The target is a bacterial PTS EIIA type-2 domain-containing protein.

Target sequence: MFLSDYIAEDTIALELRGEDKKSIIEKMAQILTDAKKINNKDVFIEGIQKREEIESTAIGNGIAIPHTRGDFCDRIAVCLGRINKGVNFNALDGKPVYIIFMIAAPTTAQKEYLQLIAKVARFLRAENNRKRILMAGNKEEIIQVIKDFDAKFPGRESVKTKDGRVIHKEM

Starting minibinder: MKERIKKLVEQLEDPEKKKELKEFVRLAIEYAKADDDDFDDEEEKLIEKIFDAFDEFLDNIDDKYVDEFDILIIYLFLLDN

All structures and outcomes here come from computed models of the complex, and none has been measured.

## Round 1: F51D/F69S

Binder F51, in helix 3, rests on target A118, and F69, in helix 4, on target L114. With both mutated, the modelled interface deteriorates sharply and the variant is dropped. No reliable pose emerges. Losing two hydrophobic contacts at once may be too much, but their effects cannot be separated.

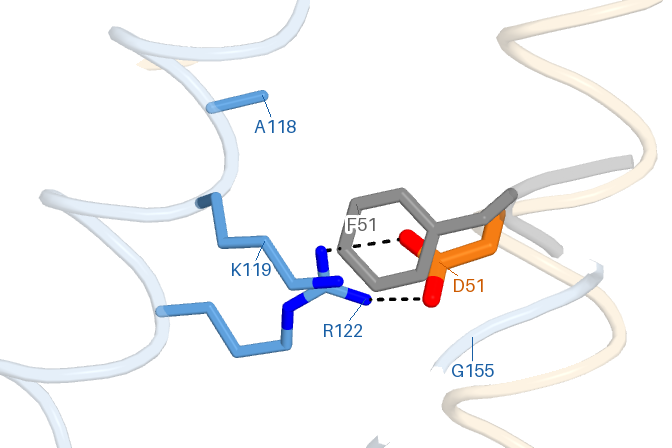
F51D near target A118 and R122, with the old side chain gray, the new one orange and target residues blue. Each close-up shows one of several predicted models, with close polar atoms joined by dashes; the text goes by what most predictions agree on, which may be fewer bonds.

## Round 2: K45E/I74L

Binder K45 has no stable contact, while I74 sits against target T57, I65 and I117. Predicted binding is essentially unchanged, so the starting sequence remains the working design. E45 also stays clear of the target and L74 keeps all three partners, suggesting that this patch accepts either aliphatic shape.

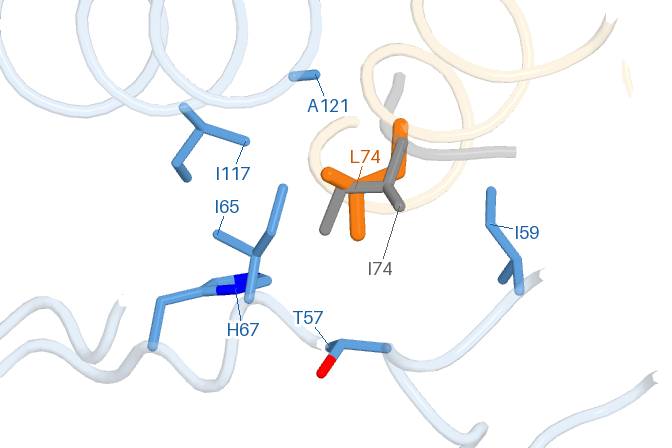
I74L among target T57, I65 and I117.

## Round 3: I29L/F51D

Binder I29, in helix 2, makes no lasting contact, and F51 lies on target A118. The variant scores far above the start and becomes the working design. L29 remains off the interface, but D51 forms a salt bridge with target R122, and binder D55 gains one with target K111. An acid plausibly suits this basic face, though I29L may contribute. Round 1 also contained F51D, which now casts suspicion on F69S.

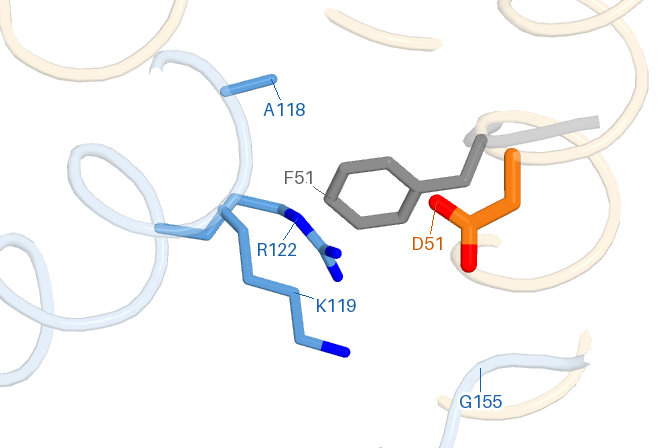
F51D beside target A118, K119 and R122.

## Round 4: D67F/D70L

Both helix 4 aspartates form salt bridges with target R51. D67 also pairs with target R69, and D70 hydrogen-bonds to target H67 and Y113. Predicted binding is much weaker, and the pair is discarded. F67 lies against target R51 and I54, and L70 against Y113, L114 and I117. The added packing probably cannot repay leaving two arginines without these acidic partners.

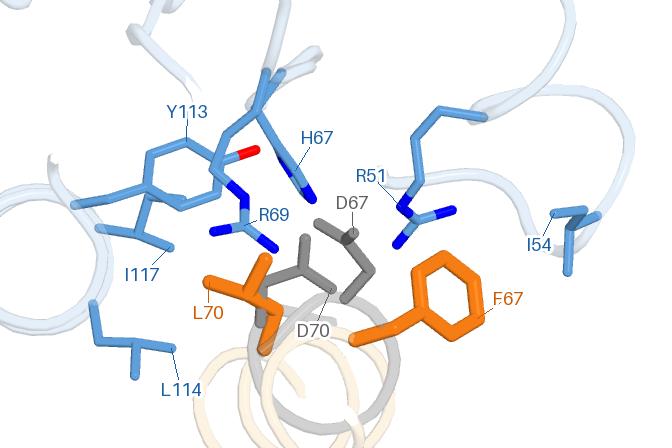
D67F and D70L with target R51, H67, R69 and Y113.

## Round 5: V66T/D70S

Binder V66 nestles among target R69, Q110, Y113 and L114, a helical turn from D70 and its bonds to R51, H67 and Y113. The variant scores level with the working design, which stays. T66 keeps valine's neighbours and adds a hydrogen bond to target Q110, while S70 hydrogen-bonds to R51 and H67. A small polar group may therefore stand in for the charge at 70, at least alongside T66.

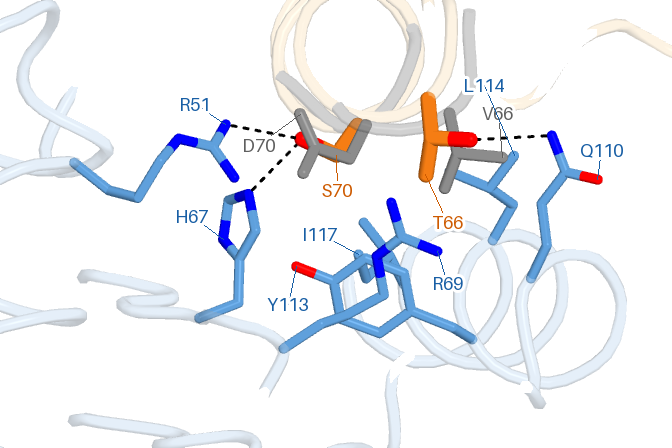
V66T and D70S near target R51, H67, Q110 and Y113.

## Round 6: D55N/Y75L

Binder D55 bonds to target K111 and Q115, and Y75 touches target I59 and hydrogen-bonds to the S56 backbone. Together the mutations are predicted to destabilize the complex, and neither is kept. N55 holds Q115 but loses the K111 salt bridge, and L75 retains only I59. Each gives up a polar interaction, so either could be responsible.

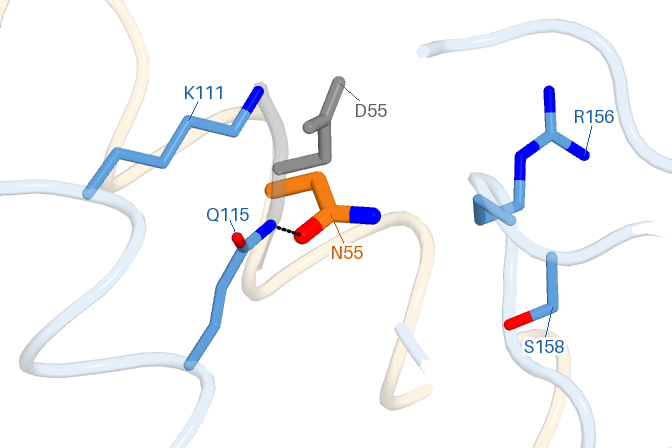
D55N beside target K111 and Q115.

## Round 7: Y75H/F77N

Binder Y75 contacts target S56 and I59. F77 covers target A118, A121 and R122, with its backbone bonded to R125. The modelled interface holds about steady, and the working design is retained. H75 keeps I59 and finds a hydrogen bond to target E55, while N77 touches only the two alanines. A gain at 75 might be offsetting a loss at 77.

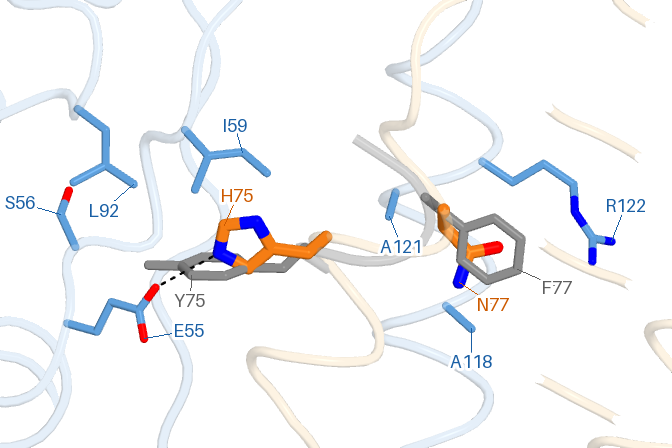
Y75H and F77N with target E55, I59, A118 and A121.

## Round 8: L58S/D70L

Binder L58, in helix 3, leans on target K111, L114 and Q115, and D70 engages target R51, H67 and Y113. This variant scores below the working design and is set aside. S58 only grazes the target, and L70 again trades polar bonds for hydrophobic contact. Lost packing at 58 and lost hydrogen bonding at 70 are both plausible costs.

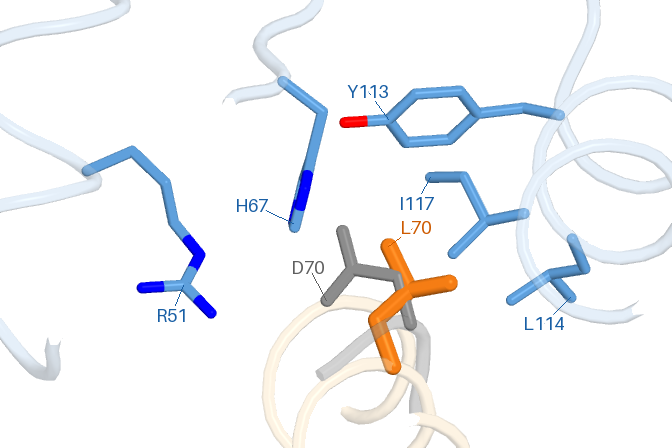
D70L among target R51, H67, Y113 and L114.

## Round 9: D55E/F77I

Binder D55 pairs with target K111 and Q115, while F77 spans target A118, A121 and R122. Predicted binding is weaker, so the mutations are not carried forward. The contacts offer little explanation: both new residues keep the old partners, and E55 adds target R156. Binder I47 and L58 each lose a contact, perhaps reflecting a subtly poorer fit.

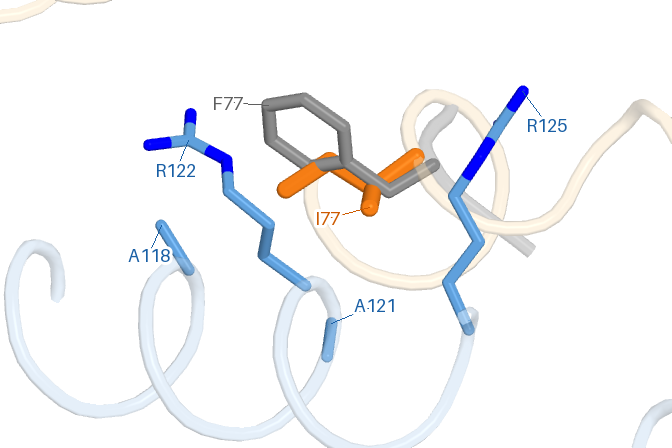
F77I against target A118, A121, R122 and R125.

## Round 10: D51S/D70L

These mutations remove the binder's salt bridges from D51 to target R122 and from D70 to target R51. The modelled interface deteriorates severely, and the working design stands. The variant has no dependable pose. All three variants containing D70L have fared poorly, though always with a second mutation, and here the loss of two separate charged anchors probably compounds the damage.

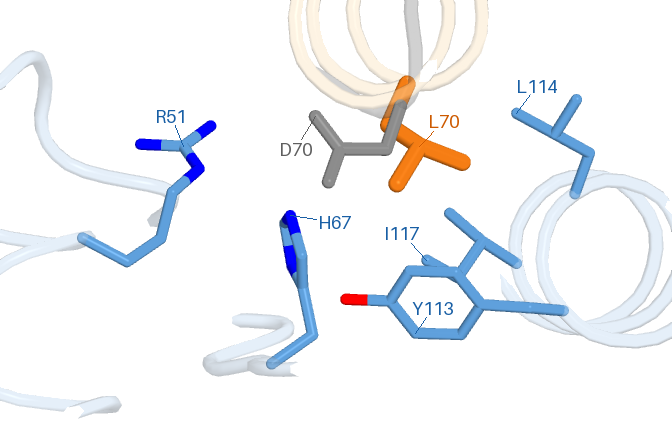
D70L with target R51, H67 and Y113.

## Round 11: F69V/Y75R

Binder F69 contacts target L114, and Y75 meets target I59 and the S56 backbone. The pair is predicted to stabilize the complex and becomes the working design. V69 still reaches L114, so a ring appears unnecessary there. R75 keeps I59 and forms a salt bridge with target E55. That charge pairing is an attractive explanation, although neither mutation is tested alone.

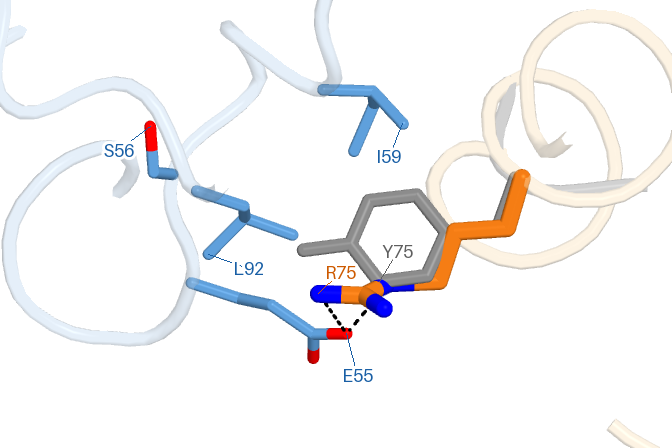
Y75R near target E55, S56 and I59.

## Round 12: V66Y/I74N

Binder V66 fits among target R69, Q110, Y113 and L114, and I74 among T57, I59, I65 and I117. The result scores far below the working design and is rejected. The binder shifts position: Y66 leaves target R69 and Y113, N74 turns to E55 and the S56 backbone, and three salt bridges disappear. Likely causes are excess bulk at 66, a polar group on a largely hydrophobic patch, or both.

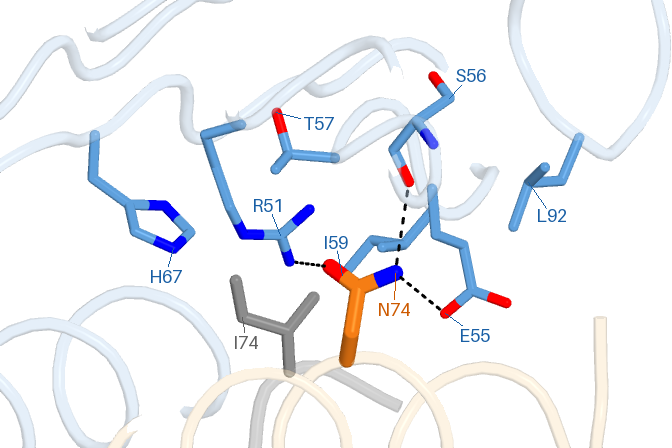
I74N with target E55, S56, T57 and I59.

## Round 13: L58F/V66T

Binder L58 touches target K111, L114 and Q115, and V66 shares L114 while also meeting R69, Q110 and Y113. The modelled interface deteriorates, and neither change stays. F58 retains only L114, whereas T66 keeps its neighbours and again bonds to Q110. Since T66 was tolerated in round 5, the ring at 58 is the likelier problem, though that round also had S70.

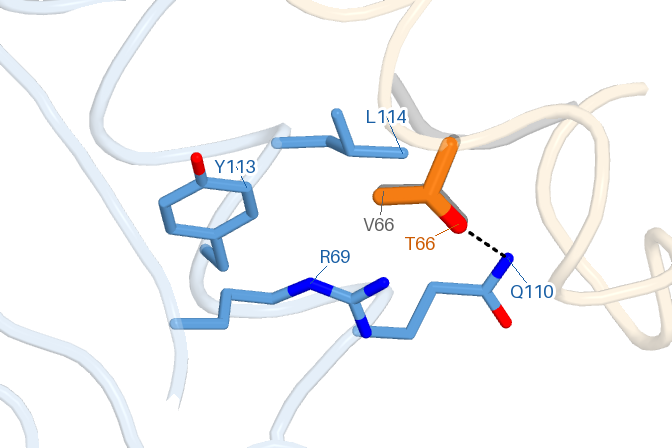
V66T among target R69, Q110, Y113 and L114.

## Round 14: F77M/L78I

At the end of helix 4, binder F77 contacts target A121, R122 and R125, and L78 reaches I59, I63, A121 and R125. Weaker binding is predicted, leaving the working design as it was. M77 keeps only A121, and I78 touches just I59 and L92. With N77 tolerated earlier, I suspect that the branched isoleucine fills leucine's site poorly, but the pair cannot settle this.

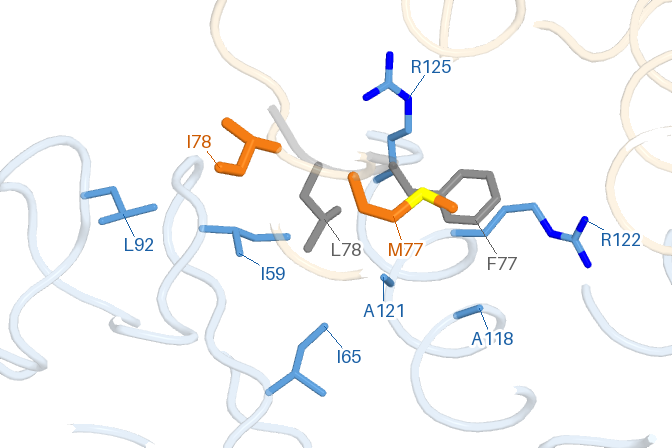
F77M and L78I near target I59, L92, A121 and R125.

## Round 15: R4Y/F54P

Binder R4, in helix 1, forms a salt bridge with target E55, and F54 lies across target L114, Q115 and A118. The mutations are predicted to destabilize the complex greatly and are abandoned. No trustworthy pose is found. Proline probably disrupts helix 3 as well as removing a broad contact, and tyrosine cannot supply the lost charge.

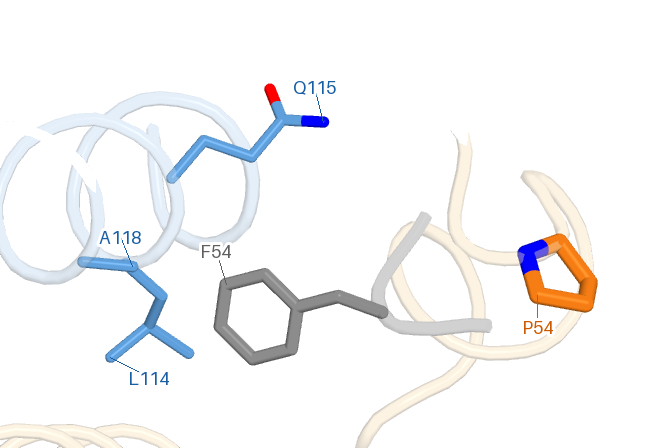
F54P laid onto the working design's pose, beside target L114, Q115 and A118.

## Round 16: Y31P/I71V

Binder Y31, in helix 2, just brushes target R125, and I71 rests on target E55. The variant scores below the working design and is not adopted. V71 keeps its contact, P31 has none, and the backbone hydrogen bonds from binder A32 and F77 to R125 vanish. Proline may distort the helix that presents A32.

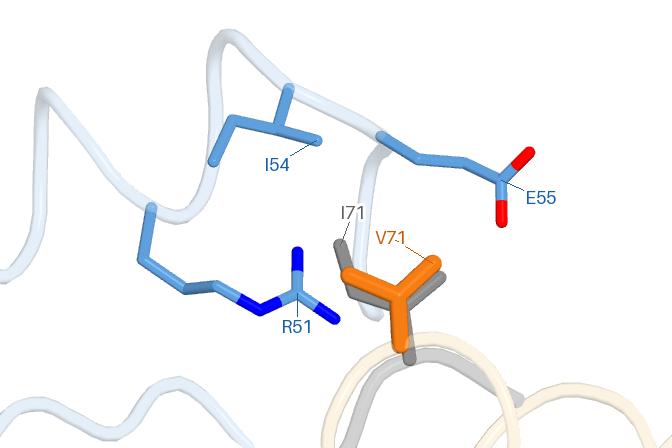
I71V beside target R51, I54 and E55.

## Round 17: D36A/D40T

Binder D36 and D40 are loop residues with no persistent target contact in the working design. The modelled interface improves, and both mutations are kept. A36 settles on target R125 and A126, binder D37 hydrogen-bonds to the target E127 backbone, and Y31 closes onto R125. T40 makes no stable contact. Shedding two charges may let this acidic loop approach E127, though the credit cannot be divided.

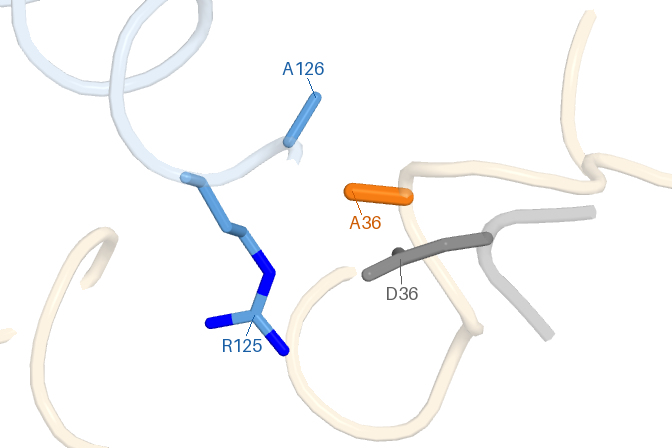
D36A against target R125 and A126.

## What this target wants

The best design carries I29L/D36A/D40T/F51D/F69V/Y75R and scores far above the start, with a confidently predicted interface.

Final sequence: MKERIKKLVEQLEDPEKKKELKEFVRLALEYAKADADDFTDEEEKLIEKIDDAFDEFLDNIDDKYVDEVDILIIRLFLLDN

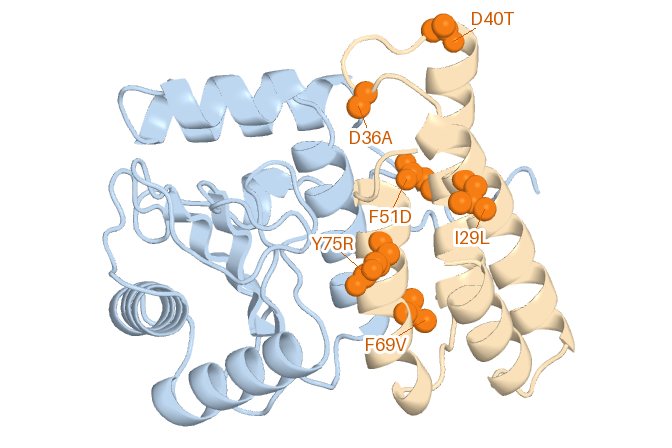
The whole final complex, with the target pale blue, the binder pale orange and the mutated side chains as orange spheres.

The predictions favor a hydrophobic centre built from binder helices 3 and 4. F54, L58, V69 and I73 gather around target L114, while I74 and L78 cover the patch of I59, I63, I65 and I117. Position 58 appears to prefer leucine, 66 a compact valine or threonine, and 74 isoleucine or leucine. Position 77 is less clear, but no variant replacing its phenylalanine comes out ahead.

Around this centre, the models favor complementary charges: binder D51 for target R122, D55 and D59 for K111, D63 and D67 for R69, and D67 and D70 for R51. Serine may also serve at 70. Target E55 takes basic partners, binder R4 and R75, and a less acidic loop with alanine at 36 suits the surface by target R125 and A126.

The predictions argue against prolines in the helices, aromatic rings at 58 or 66, small or polar residues at 58, 69 or 74, and leucine at 70. Because every round pairs two mutations, these preferences for single positions remain inferences.